A phenylalanine on one strand of the target, an ester cyclase from Acidimicrobiales, offers a flat aromatic ring at the site considered here. A 71-residue minibinder is modelled against it and the neighbouring strands. All structures and binding effects below are inferred by computation, not observed in experiments.

Target: MSSNDSDKIRLVEEHYQSFWHGNLDDFDQQLSPDFVDESAPPGARQGPLGVKEWAAVARSVFSPMAVTIDDAMVADNVVVVHARWRGRQVVEFMGRQPADGDITFGGIVVWQFGDDGRIARRTAFFDPQTAMKVVPA

Starting binder: SLIEFIKEINEKLKEFLENGGKNDPEKRKKFYEENFGIESDDADEVKEELKKKIKDPIKLIVYKYIVDEIE

The two are predicted to dock like this:
Amino acid sequence: MSSNDSDKIRLVEEHYQSFWHGNLDDFDQQLSPDFVDESAPPGARQGPLGVKEWAAVARSVFSPMAVTIDDAMVADNVVVVHARWRGRQVVEFMGRQPADGDITFGGIVVWQFGDDGRIARRTAFFDPQTAMKVVPA
Amino acid sequence: SLIEFIKEINEKLKEFLENGGKNDPEKRKKFYEENFGIESDDADEVKEELKKKIKDPIKLIVYKYIVDEIE
């Protein structure tokens, strides 16, 4: 793995940390101005602003939330990560009530980098309805 | 393509989970055989066989994720 590949993985890690710690202004340097989230709900705003809006909502629903990258691989301008979320749902969201405990789920996320060295596209492969588990006490 | 590959196997995972496969060793064995060509219901054995069989490191990451979700 080249040092350029390691830089791409590090930027994805930094983006997750910025997201869940609420450092949303970081997104302007992490995401391309024409960033596209292929997994965003219909009608979501384009670009980094849309991600900031979603992050504010997500952090109000899931607090705290930690993301761990369990594995990652780079091919050209693409980073594929197997990531795991663990946290707590604190309000009802999308018809799902908060659980009596931590929630966890895993997923594959594909991140594509643009020529400016920023993240240009995200495609996520996980379904919280079927993948989310409550961690036993 | 990579996106199509991940989408296809993830849809098969979703169907497996929706059909109660997680708690059924025979369904796990069938899934691994049909999708990975590996005859086993043991996740550690399946992962070791995947390391031998799969040359593409991205496919390997995706398949190991699938095994983790089935278990």

That phenylalanine is target F125. At the start, I3 and I6 in the binder's first helix rest on it. In the binder's fourth helix, P57, I58 and I61 gather around target M73, while Y65 lies against target H82, G107 and I108. Each round makes substitutions in the reference, the best binder so far, and is compared with it.

Round 1 makes L2F and I58V. By the model's reckoning, this variant is a far weaker binder than the reference. In the reference, binder L2 grazes target V78 and V80, and binder I58 packs against target M73 and V80. The variant cannot be placed with confidence, so neither the added bulk nor the shortened side chain can be singled out.

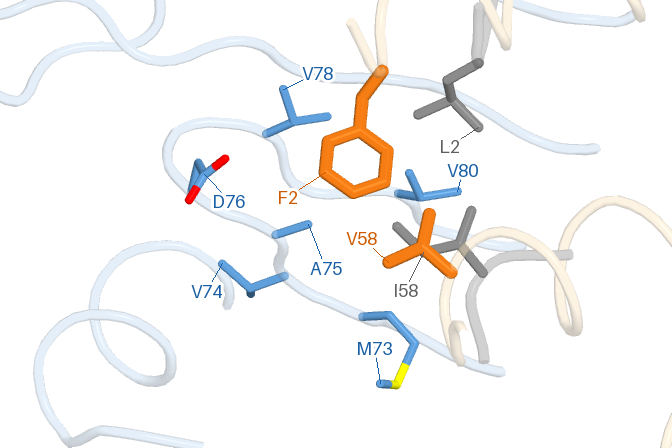
L2F and I58V near target M73, V78 and V80, with old side chains gray, new ones orange and target residues blue. The close-ups each come from a single predicted structure, whose polar contacts are dashed; the text counts only contacts that most of the models share.

Round 2 combines I61V, V62I and K64T, which probably impair binding severely, going by the prediction. In the fourth helix, V61 keeps target M73 but loses D71 and A72, I62 reaches target F125, and T64 gives up the lysine's salt bridge to target D71. The binder shifts, and its I3 leaves target V110, T123 and F125.

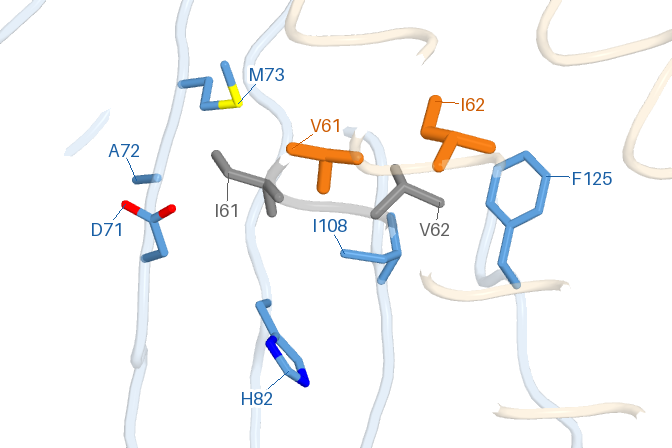
I61V and V62I with target D71, A72, M73, I108 and F125.

Round 3, K7R with D68E, is worth a look because it is predicted to improve binding. Binder position 7 only brushes target F125 either way. Position 68, which grazed target H82, now puts its negative charge near target D70, normally an unfavorable pairing. The contacts do not explain the gain. Both substitutions enter the reference.

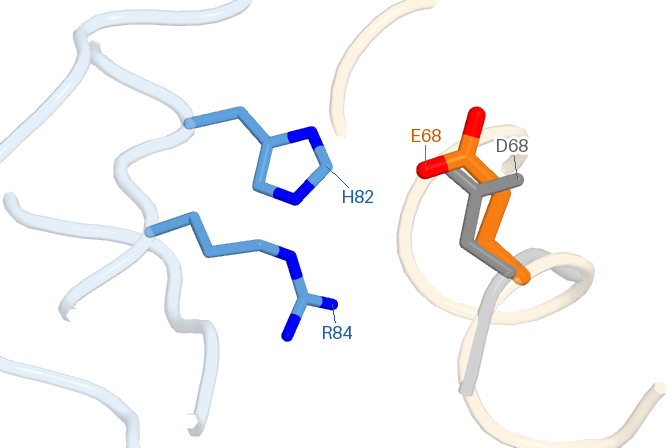
D68E beside target H82 and R84.

Round 4 makes E18R, I54V and Y65F. The model rates this variant a much weaker binder than the reference. Yet binder R18 gains a salt bridge to target D127 and packs on T130, and F65 keeps the tyrosine's contacts. Loop position 54 has no steady hold on the target before or after. Nothing in these contacts accounts for the drop.

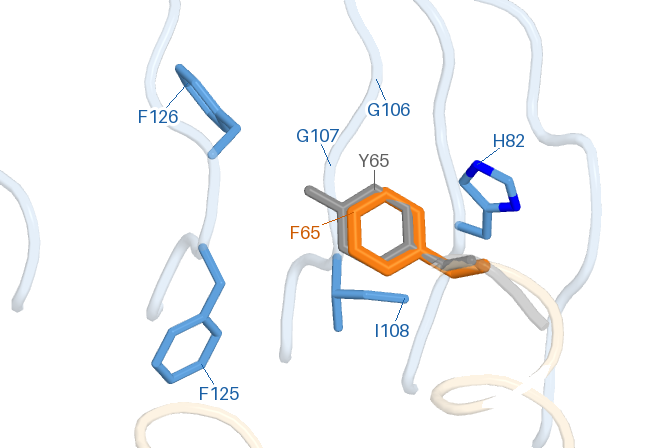
Y65F against target H82, G106, G107 and I108.

Round 5 brings I3V, N10H and E18R, all in the first helix, and the computed result is a probable improvement in binding. The smaller V3 only skims target V110, T123 and F125, but H10 extends the asparagine's contact with target F125 to F126. R18 comes lightly against target D127, where binder K14 now packs too. Better coverage of this loop may be the reason, though no single substitution can take the credit. All three are carried forward.

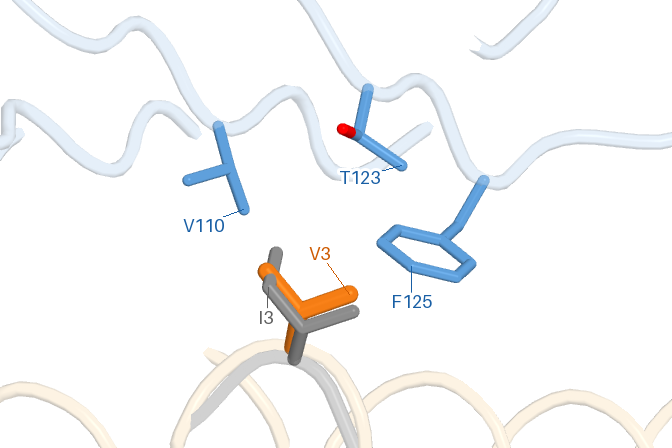
I3V near target V110, T123 and F125.

Round 6, with I6L, L17D and Y65Q, merits attention for a large predicted loss of binding. Binder L6 keeps target F125 but loses I108, D17 drops the leucine's light touch on target T130, and Q65 trades target H82 for F125. The pose moves, and binder R7, H10 and K14 lose their packing on the target. Replacing a leucine and an aromatic ring with polar groups plausibly contributes.

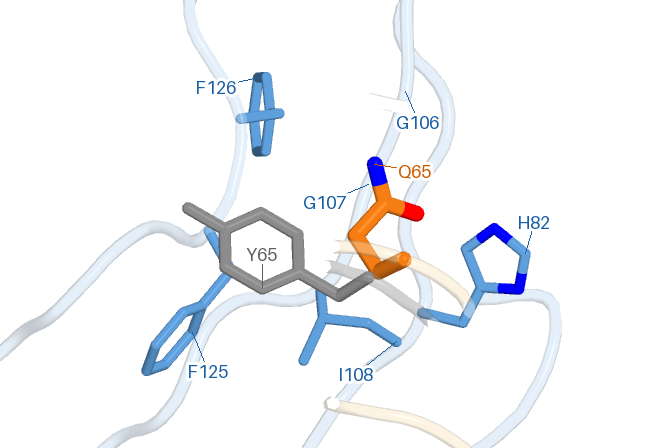
Y65Q near target H82, G107, I108 and F125, with the old binder laid onto the new pose.

Round 7 makes L2V and E69G. As modelled, the variant binds more weakly than the reference. Binder position 2 stays marginal, grazing target V80 and V110 instead of V78 and V80. Glycine at 69 exchanges a salt bridge with target R84 for a backbone hydrogen bond to target Q129. Other contacts rearrange along the first helix. The lost charge pair may matter, as may glycine's tendency to loosen a helix.

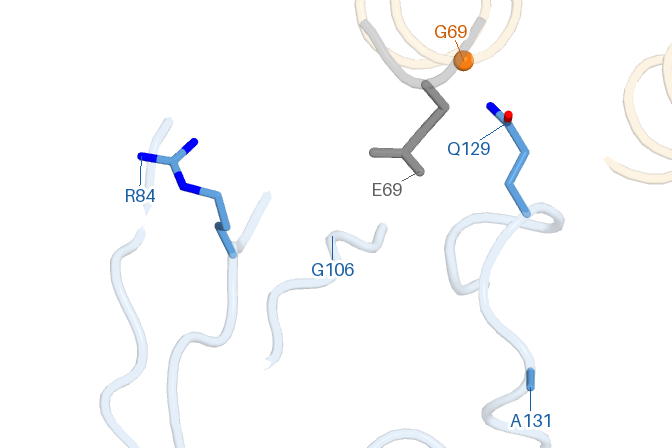
E69G with target R84 and Q129.

Round 8 pairs H10N with E69D, and the prediction is that they probably damage binding badly. In the reference, binder H10 lies on target F125 and F126, and E69 pairs with target R84. The variant has no reliable placement. Aspartate keeps the charge but has less reach, a possible cause that cannot be separated from the return to asparagine.

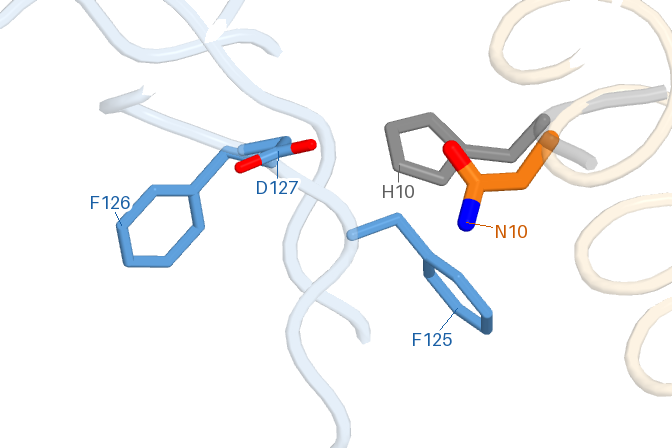
H10N near target F125, F126 and D127, with the variant laid onto the earlier design's pose.

Round 9, V3A with P57E, is notable for sharply reducing predicted binding. Binder A3 retains only a faint contact with target F125, losing V110 and T123. E57 still packs on target M73, but sets a charge against a greasy side chain and removes a rigid proline from the fourth helix. Either change could be costly.

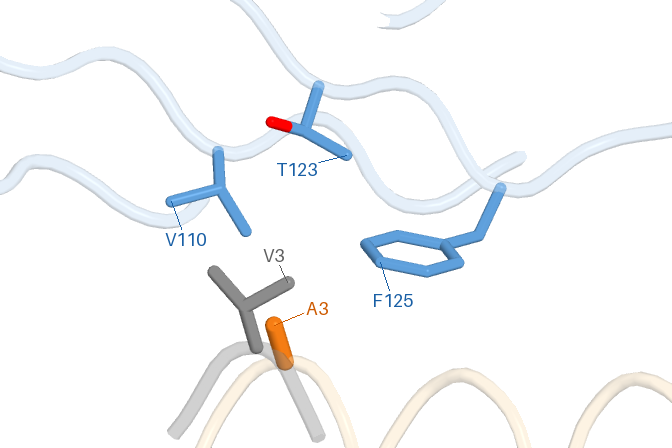
V3A near target V110, T123 and F125.

Round 10 makes K14I and Y65F. By the model's estimate, this is a stronger binder than the reference. Binder I14 packs on target D127 as the lysine did, and F65 lies on target H82, G107 and I108 as the tyrosine did. The partners are unchanged, so a better fit of nonpolar side chains is only a guess. Both substitutions are kept. With E18R and Y65F now each part of an improved design, suspicion for round 4 falls on I54V, although the surrounding sequence also differs.

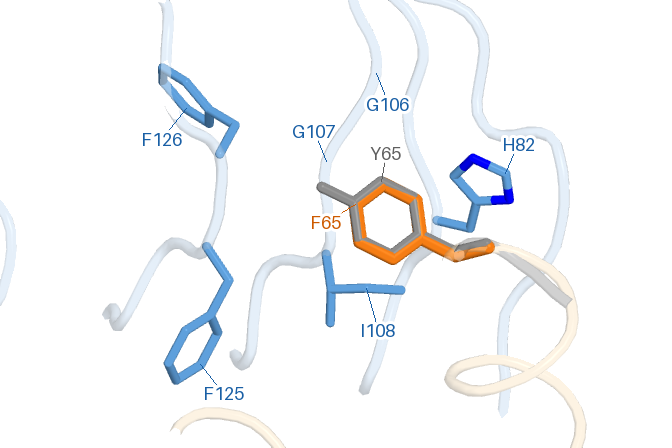
Y65F with target H82, G107, I108 and F125.

Round 11 tries E8D and F36L, which probably make no difference to modelled binding. These positions, in the binder's first and second helices, have no lasting contact with the target before or after. The reference stands.

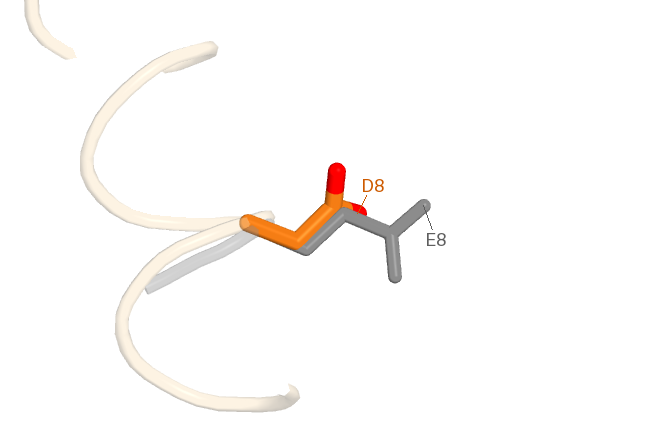
E8D, with no target residue close enough to be drawn.

Round 12, L2A with R18Y, deserves a look because it lowers predicted binding. Binder A2 loses the leucine's slight contact with target V78 and V80. Y18 hydrogen-bonds to target D127 and packs on T130, but gives up the arginine's salt bridge. An aspartate may be better served by a positive partner, though the smaller residue at position 2 could also be responsible.

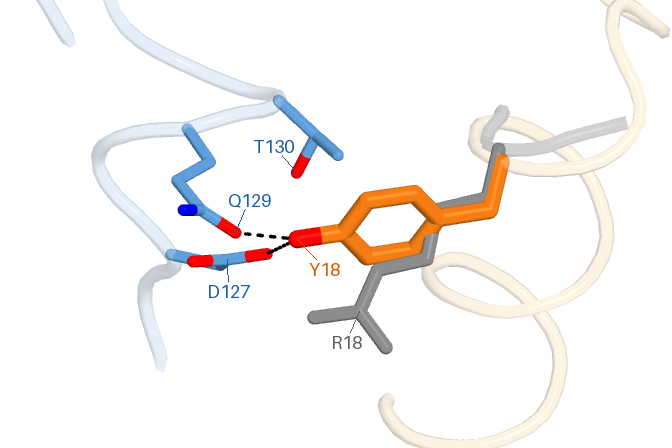
R18Y with target D127, Q129 and T130.

Round 13 makes P57M, I58L and F65L in the fourth helix. The model reckons this variant a far weaker binder than the reference. Binder M57 and L58 both still meet target M73, but position 58 loses target V80, and L65 loses target G107. Glycine has no side chain, so a flat ring can lie close to its backbone, which a branched leucine may do less well.

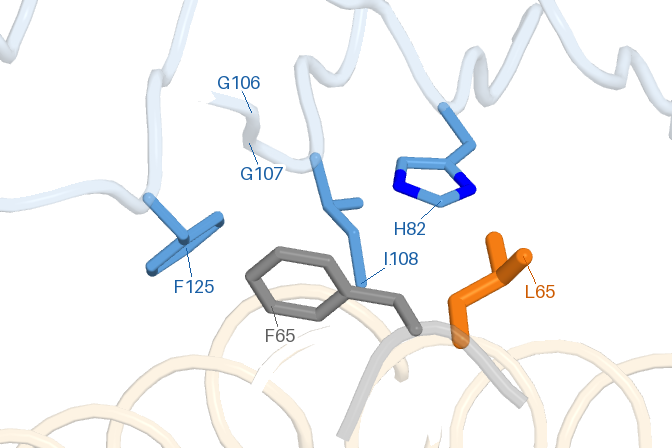
F65L over target H82, G107 and I108.

Round 14 joins E8D and K64R, with probably no effect on computed binding. Binder position 8 stays clear of the target. R64 turns the lysine's now slight contact with target D71 into a salt bridge. Exposed charge pairs compete with water, which may be why this one adds so little. Neither substitution is kept.

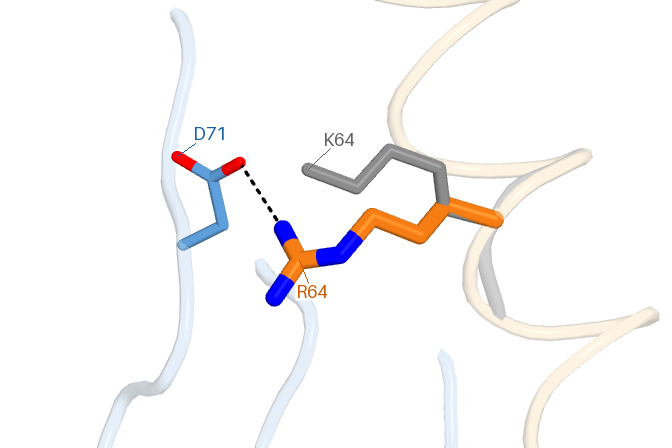
K64R beside target D71.

Round 15, I6K with V62T, is of interest for a steep fall in predicted binding. Binder K6 keeps target F125, leaves I108, packs on T123, and hydrogen-bonds to target S39 and the backbone of A124. T62 moves from the fringe of target I108 onto F125. The binder shifts, and its R7, H10 and P57 lose their packing on target F125, F126 and M73, respectively. The new hydrogen bonds seem a poor exchange for nonpolar contact.

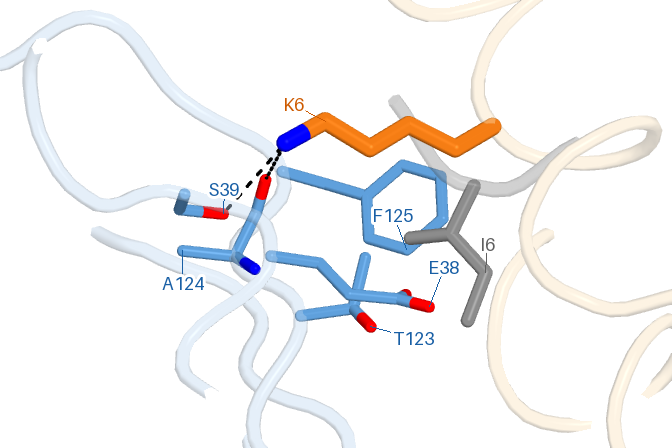
I6K with target S39, T123, A124 and F125, the old binder laid onto the new pose.

Round 16 makes E8D, K27E and I38V. In the model, the variant binds about as well as the reference. None of these binder positions, in the first helix, second helix and a loop, steadily touches the target in either form, which fits even a charge reversal passing unnoticed. The reference is unchanged.

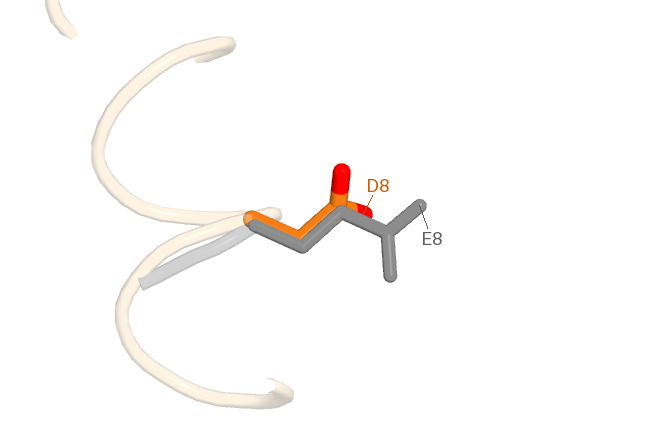
E8D, with no target residue within drawing range.

Round 17 combines I6L, P57T and I61V, which probably weaken binding greatly, according to the prediction. Binder L6 keeps target I108 and F125, and T57 keeps target M73, but V61 loses target A72 and M73, holding only D71. Binder R7 also leaves target F125. As in round 2, valine covers less than isoleucine at 61, though that substitution is never tested alone.

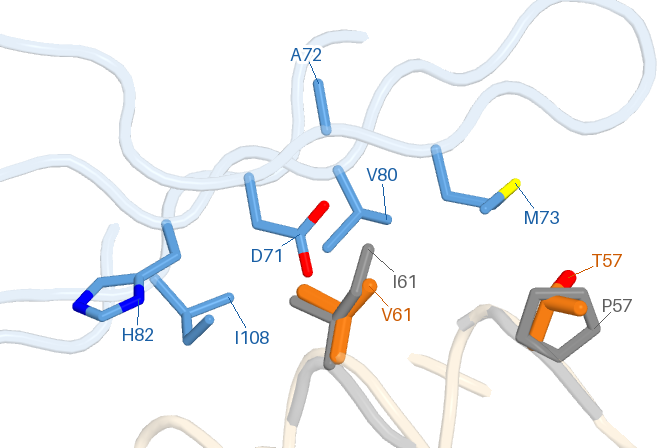
I61V and P57T with target D71, A72 and M73.

The best design overall is the reference from round 10, carrying I3V, K7R, N10H, K14I, E18R, Y65F and D68E. It is predicted to bind far better than the start, with a confidently modelled interface.

Final binder: SLVEFIREIHEKLIEFLRNGGKNDPEKRKKFYEENFGIESDDADEVKEELKKKIKDPIKLIVYKFIVEEIE

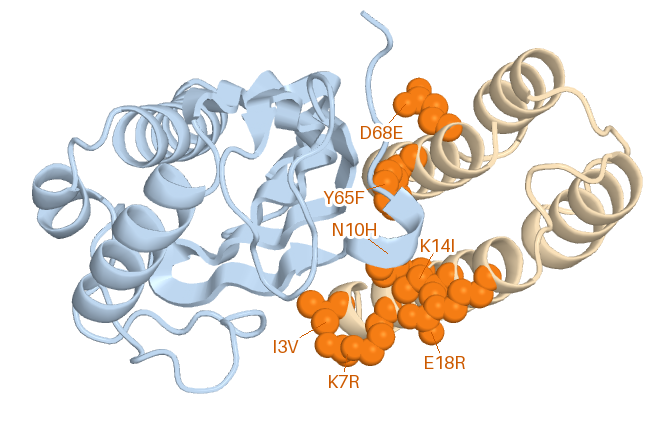
The final complex, target pale blue and binder pale orange, with side chains that differ from the start as orange spheres.

The predictions favor a binder that covers two largely nonpolar patches, though substitutions made in groups leave each individual preference tentative. The first helix covers target I108, F125 and F126 with isoleucine at 6, arginine at 7 and histidine at 10, then target D127 and T130 with isoleucine at 14 and leucine at 17. The fourth helix surrounds target M73 with proline at 57 and isoleucines at 58 and 61, and lays an aromatic ring at 65 across target H82, G107 and I108. The favored charges are arginine at binder 18 for target D127 and glutamate at binder 69 for target R84.

The predictions argue against charged or polar residues at binder positions 6, 57 and 65, and against shortening or reshaping the isoleucines at 6, 58 and 61, even conservatively. Distance from the target is no guarantee of tolerance: substitutions at binder 8, 27, 36 and 38 appear neutral, but trimming I54 is best avoided.